Side-chain swaps in a minibinder against a Bacillus CdiI protein

The target is a CdiI immunity protein domain-containing protein from Bacillus.

Target sequence: MYDNYDILEELCDFLDGTFHQDMGSPKQALEDFIAESSKECLVFTIKFCEEFLNSEISDQKKESFIKSNSEIYFPALGLTPIQWLKRVITQIKEAI

Starting minibinder: EFSKEQQFRYQVERLHRLFKKDVLKDVRIAKEKGLSEEQLRENIQKDYKRFVYDVLYYYKKLFQ

Computed backbone of the complex, before any changes:
């Protein structure tokens, strides 16, 4: 059965659970998430990440949400939070 | 679409990542505050108990 889910709650859980204060690095954290997750989890993660990016929430609010729920310093990556999340999605898709 | 078994697997995987995060946090705090090994063990056991209760919650929700 397909259950209702809250896109913001799922994205928060993904970001907070993966890119947390005690992660090694954002790159390693994502690689670990991909290696440890079932295909079903990866597909669902892509789904709610894309739904978030395609939502009518303003870009300013999208970037604030990604920043506030992760322990990533985006200037060091040379990416905006939205650009980074798009790359996350691409990397997960490449692993399927 | 996801079957009940697939939905349960997703929730267990998500809860397991949360448990891992909480354990790493417990270790960091124990180092910062100079907690004993016994105090750290107690904090990890609390995280594990929460994980077990959450897994059982989803088992009941999806299969009962």

Every structure and every effect on binding described here is computed rather than measured.

Step 1 swaps binder lysine 20 to arginine, which is predicted to improve binding. Either residue reaches from the binder's first helix to form a salt bridge with target Glu36. Arginine's broader charged group may suit that carboxylate better, though contacts also shift elsewhere: binder Phe2 gains target Val43, and binder Leu18 gains target Asp13. This design becomes the template, the best so far and the basis for further swaps.

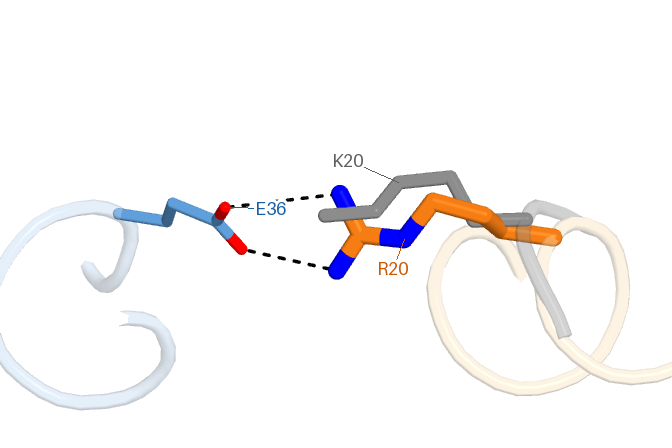
Lysine 20 to arginine beside target Glu36, with the old side chain gray, the new one orange and the target residue blue. Only one of the repeated predictions is pictured each time, with dashes for its possible hydrogen bonds; some don't hold up in repeat predictions, and the text doesn't count them.

Step 2 combines arginine 9 to valine, arginine 17 to tyrosine, lysine 21 to asparagine and arginine 28 to histidine. Predicted binding is much weaker, and the binder cannot be placed reliably. In the template, Lys21 and Arg28 pair with target Asp16 and Asp22, while Arg17 rests on target Phe33. Stripping positive charge from a helix that faces an acidic surface is a likely cause, but no single swap can be blamed.

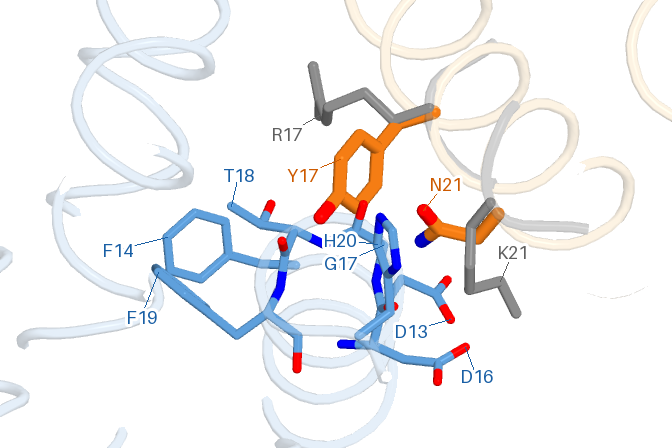
Arginine 17 to tyrosine and lysine 21 to asparagine, overlaid on the template's pose near target Asp13, Asp16 and His20.

In step 3, leucine 18 to isoleucine is expected to hurt. Both side chains lie against target Asp13, so the contacts do not explain the difference. The template keeps leucine.

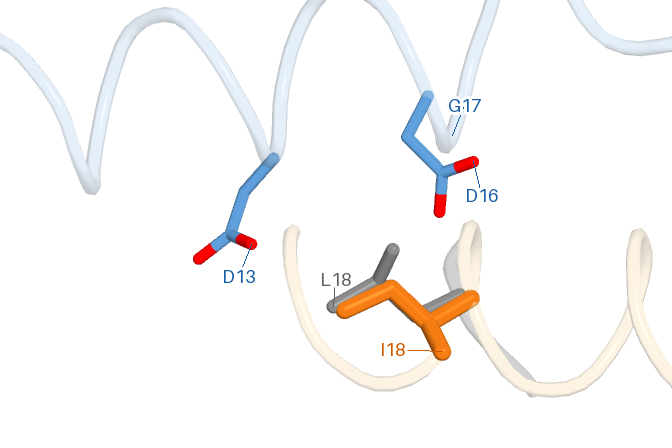
Leucine 18 to isoleucine, with target Asp13, Asp16 and Gly17.

Step 4, tyrosine 10 to phenylalanine, is predicted to be strongly deleterious. This first-helix ring still meets target Cys41 and Phe44, but without its hydroxyl it cannot hydrogen-bond to target Glu10, and it trades target Met1 for Tyr2. The missing bond plausibly contributes to the loss, and the swap is dropped.

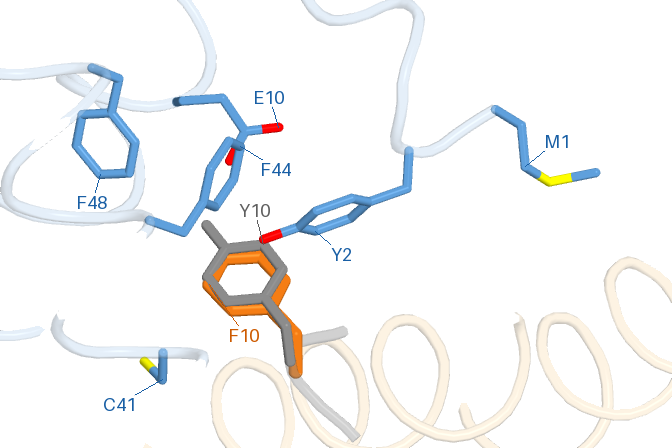
Tyrosine 10 to phenylalanine among target Glu10, Cys41 and Phe44.

Step 5 changes glutamine 7 to methionine, tyrosine 10 to arginine, arginine 28 to isoleucine and lysine 33 to glutamate. Together they are expected to reduce affinity sharply, and no dependable binding position emerges. A charged group replaces the ring that sits on target Cys41 and Phe44, and isoleucine cannot keep the salt bridge to target Asp22. Either could matter, as could the change at binder Gln7, which touches target Met1 and Tyr2. Binder Lys33 has no consistent partner.

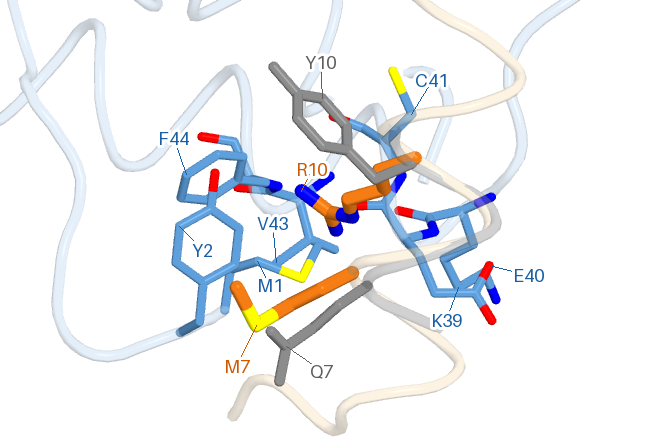
Tyrosine 10 to arginine and glutamine 7 to methionine, overlaid on the template's pose near target Met1, Tyr2, Cys41 and Phe44.

Step 6 brings phenylalanine 2 to leucine, glutamate 13 to glycine, arginine 20 to leucine and glutamine 39 to glutamate. The set is predicted to impair binding severely, leaving the complex's geometry uncertain. It removes the side chains that hydrogen-bond to target Ser38 and pair with target Glu36, and shrinks the one lying on target Glu40 and Val43. Glycine may also loosen the first helix. Binder Gln39, on the second helix, makes no lasting target contact.

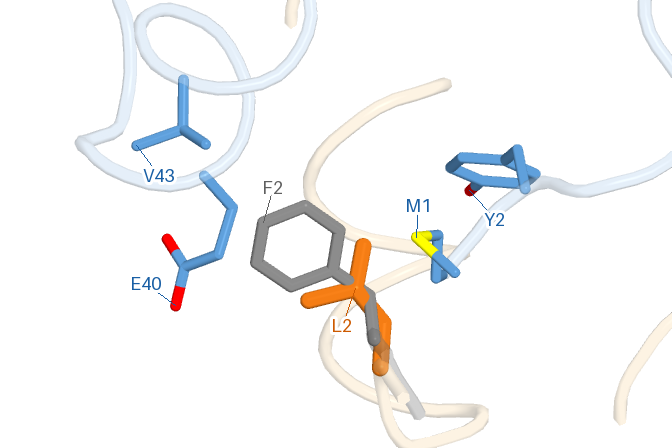
Phenylalanine 2 to leucine, with target Met1, Tyr2, Glu40 and Val43.

Step 7 swaps tyrosine 10 to arginine, glutamate 13 to arginine, arginine 17 to glutamate and arginine 20 to lysine. Predicted binding is far weaker, and the placement is too doubtful to read new contacts. The template's Tyr10, Glu13 and Arg17 engage target Phe44, Ser38 and Phe33 respectively, so altering the charge on these successive helical turns probably disrupts a continuous strip of interface.

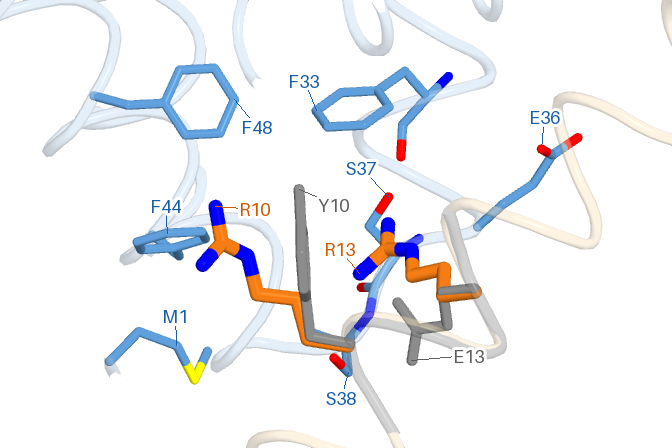
Tyrosine 10 to arginine and glutamate 13 to arginine, overlaid on the template's pose near target Phe33, Ser38 and Phe44.

In step 8, leucine 62 to arginine, near the end of the second helix, is expected to hurt considerably. Neither residue holds a stable contact with the target. Elsewhere, binder Gln11 loses its hydrogen bond to target Tyr2 and binder Leu18 leaves target Asp13. The effect may be indirect, and these changes do not clearly account for its size.

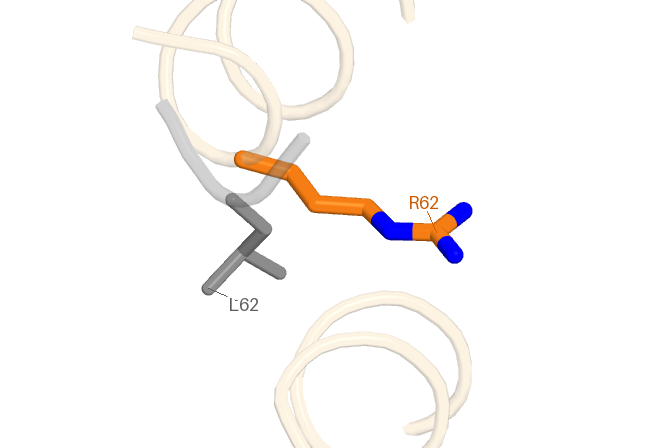
Leucine 62 to arginine, with no target residue near enough to be drawn.

Step 9, tyrosine 10 to leucine, is predicted to impair binding. Leucine keeps target Cys41 and Phe44 and adds Glu40, but gives up the hydrogen bond to target Glu10, as phenylalanine does. That shared loss suggests the hydroxyl is useful in this template, though it does not explain why leucine costs less. The template still carries only the Arg20 swap.

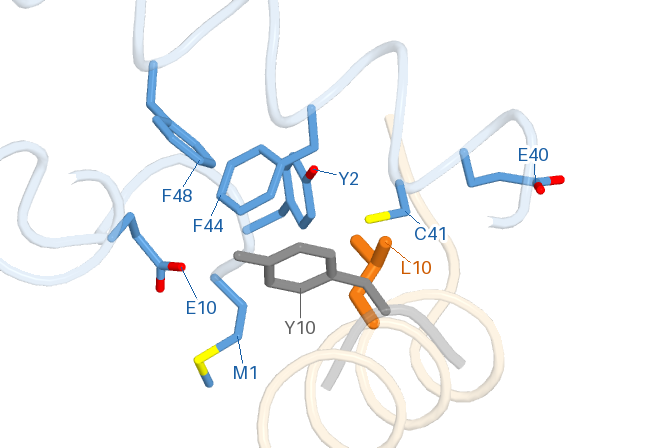
Tyrosine 10 to leucine among target Glu10, Glu40, Cys41 and Phe44.

Step 10 joins tyrosine 10 to phenylalanine, glutamine 11 to lysine, leucine 18 to isoleucine and leucine 62 to arginine. The combination is expected to enhance affinity, and it becomes the template. The binder shifts on the target. Where its Gln11 hydrogen-bonds to target Tyr2, Lys11 instead forms salt bridges with target Glu9, Glu10 and Asp13. Binder Phe10 lies against target Glu40, Cys41 and Phe44, binder Ile18 spans target Asp13 and Asp16, and binder Arg62 hydrogen-bonds to the backbone of target Asn4.

Three of these swaps are predicted to be deleterious alone, so their setting matters. With binder Lys11 and Arg14 now both pairing with target Glu10, the tyrosine hydroxyl may be dispensable. Lysine in an acidic cluster is an appealing explanation for the gain, but it is not tested alone, and the credit belongs to the group.

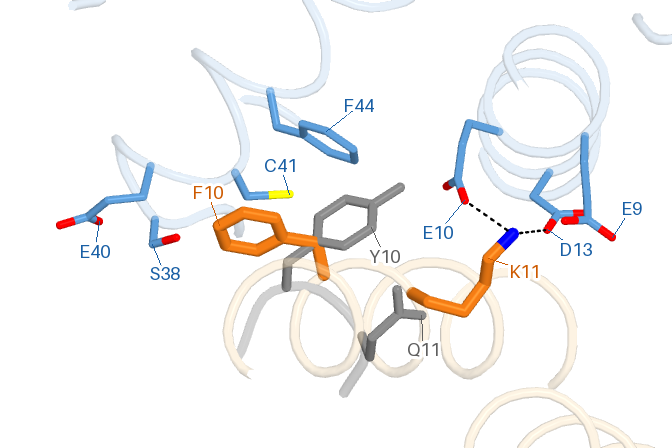
Tyrosine 10 to phenylalanine and glutamine 11 to lysine, with target Glu9, Glu10, Asp13, Cys41 and Phe44.

Step 11 takes isoleucine 18 to asparagine, and predicted binding is much weaker. Isoleucine leans on target Asp13 and Asp16, whereas asparagine only grazes target Gly17. Binder Lys11 also loses its salt bridge to target Glu9. The polar side chain probably fills this space poorly, and asparagine is generally less comfortable in a helix.

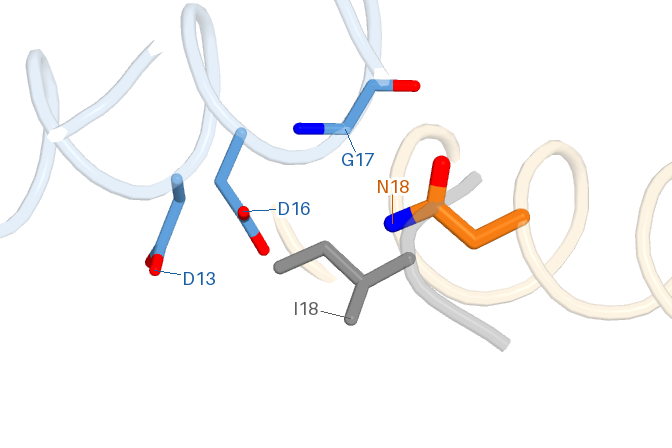
Isoleucine 18 to asparagine beside target Asp13, Asp16 and Gly17.

In step 12, phenylalanine 10 to histidine is predicted to be highly deleterious. Both rings touch target Glu40, Cys41 and Phe44, so the list of partners offers no explanation. One possibility is that the smaller, more polar imidazole is costly to bury against the cysteine and phenylalanine.

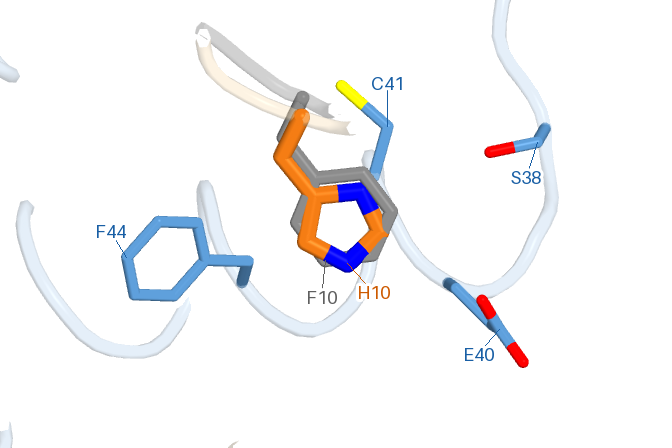
Phenylalanine 10 to histidine, with target Ser38, Glu40, Cys41 and Phe44.

Step 13 swaps phenylalanine 2 to leucine in the binder's N-terminal loop and is expected to reduce affinity. The ring covers target Glu40, Val43 and Phe44, while leucine reaches only Phe44. Being hydrophobic seems insufficient here without the breadth to cover the patch.

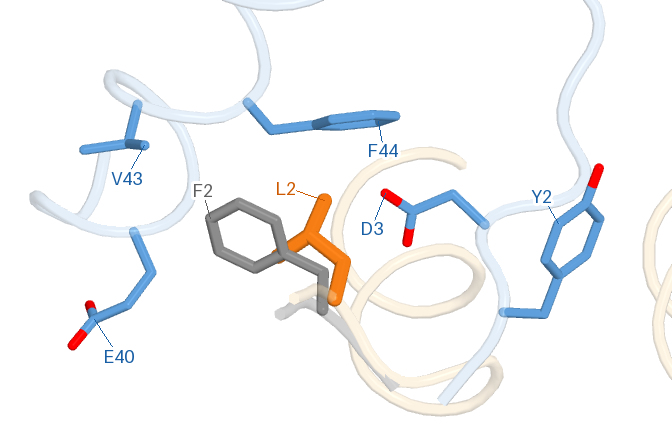
Phenylalanine 2 to leucine near target Glu40, Val43 and Phe44.

Step 14 combines glutamate 1 to isoleucine, phenylalanine 2 to valine, lysine 11 to glutamine and lysine 21 to asparagine. These are predicted to impair binding greatly, and no trustworthy arrangement of the chains results. Neutral amides cannot replace the lysines' salt bridges to target Glu9, Glu10, Asp13 and Asp16, and valine offers less surface than the ring. Binder Glu1, which touches target Tyr2, changes too, so the individual costs cannot be separated.

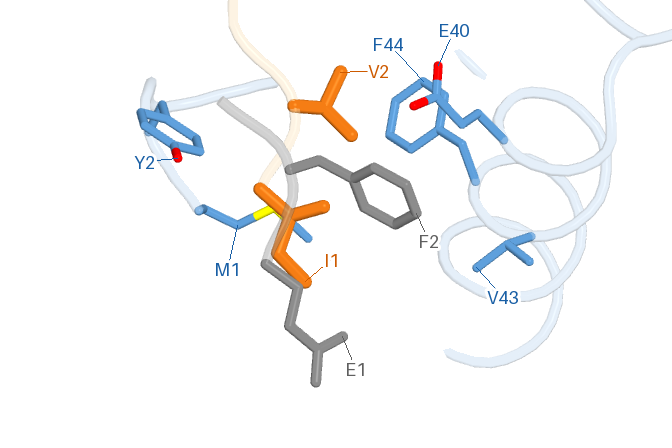
Phenylalanine 2 to valine and glutamate 1 to isoleucine, with target Tyr2, Glu40, Val43 and Phe44.

Step 15, phenylalanine 2 to arginine, is expected to hurt. Although arginine could in principle pair with target Glu40, it settles on no target residue, and the ring's contacts with Glu40, Val43 and Phe44 disappear. As with leucine, lost coverage of this patch is the likely reason. The template remains that of step 10.

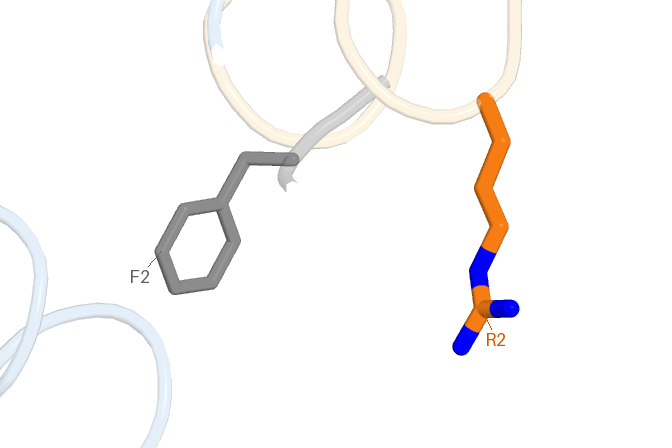
Phenylalanine 2 to arginine, with the old binder overlaid on the new pose and no target residue near enough to be drawn.

In step 16, glutamine 7 to phenylalanine is predicted to be beneficial. The first-helix glutamine touches target Phe44, and the ring keeps that contact while adding target Tyr5. An aromatic side chain plausibly suits these aromatic neighbours better than an amide does. Binder Glu1 loses target Tyr2 and binder Arg17 loses its hydrogen bond to target Ser37, but the swap is carried forward.

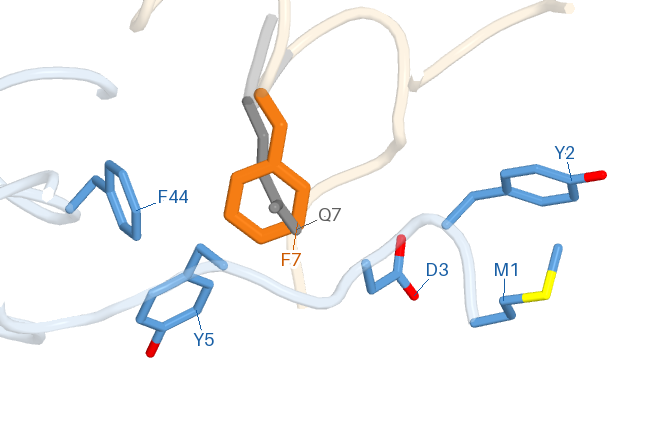
Glutamine 7 to phenylalanine, with target Tyr2, Tyr5 and Phe44.

The step 16 design is the best overall, with a confidently modelled interface and much stronger predicted binding than the start. It carries Phe7, Phe10, Lys11, Ile18, Arg20 and Arg62 as its changes.

Final minibinder: EFSKEQFFRFKVERLHRIFRKDVLKDVRIAKEKGLSEEQLRENIQKDYKRFVYDVLYYYKKRFQ

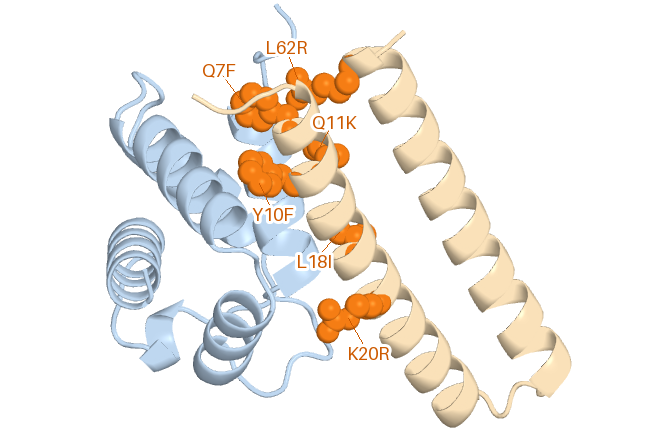
The whole final complex, with the target pale blue, the binder pale orange and side chains that differ from the start as orange spheres.

The predictions favor a binder that presents aromatic rings near its N-terminus and positive charges along its first helix. Binder Phe2, Phe7 and Phe10 gather around target Phe44, extending to Val43, Tyr5 and Cys41 respectively. Phenylalanine is the best residue tried at positions 2 and 7. Position 10 depends on its surroundings: tyrosine is preferred in the earlier pose, where it bonds to target Glu10, while phenylalanine serves in the shifted one.

The target's acidic surface is met by long basic side chains. Binder Lys11 pairs with target Glu9, Glu10 and Asp13, binder Arg14 with Glu10, binder Arg17 and Arg20 with Glu36, binder Lys21 with Asp16, and binder Arg28 with Asp22. Of these, only position 20 is tested alone, and there arginine is favored over lysine. Binder position 18 does best with a nonpolar side chain against target Asp13. From the second helix, binder Tyr58 and Arg62 add hydrogen bonds to target Glu9 and the Asn4 backbone.

The predictions argue against leucine or arginine at position 2, histidine at 10, asparagine at 18, and combinations that strip basic residues from the first helix. They also caution against discarding a swap for good, since changes expected to hurt alone can belong to a better design when made together.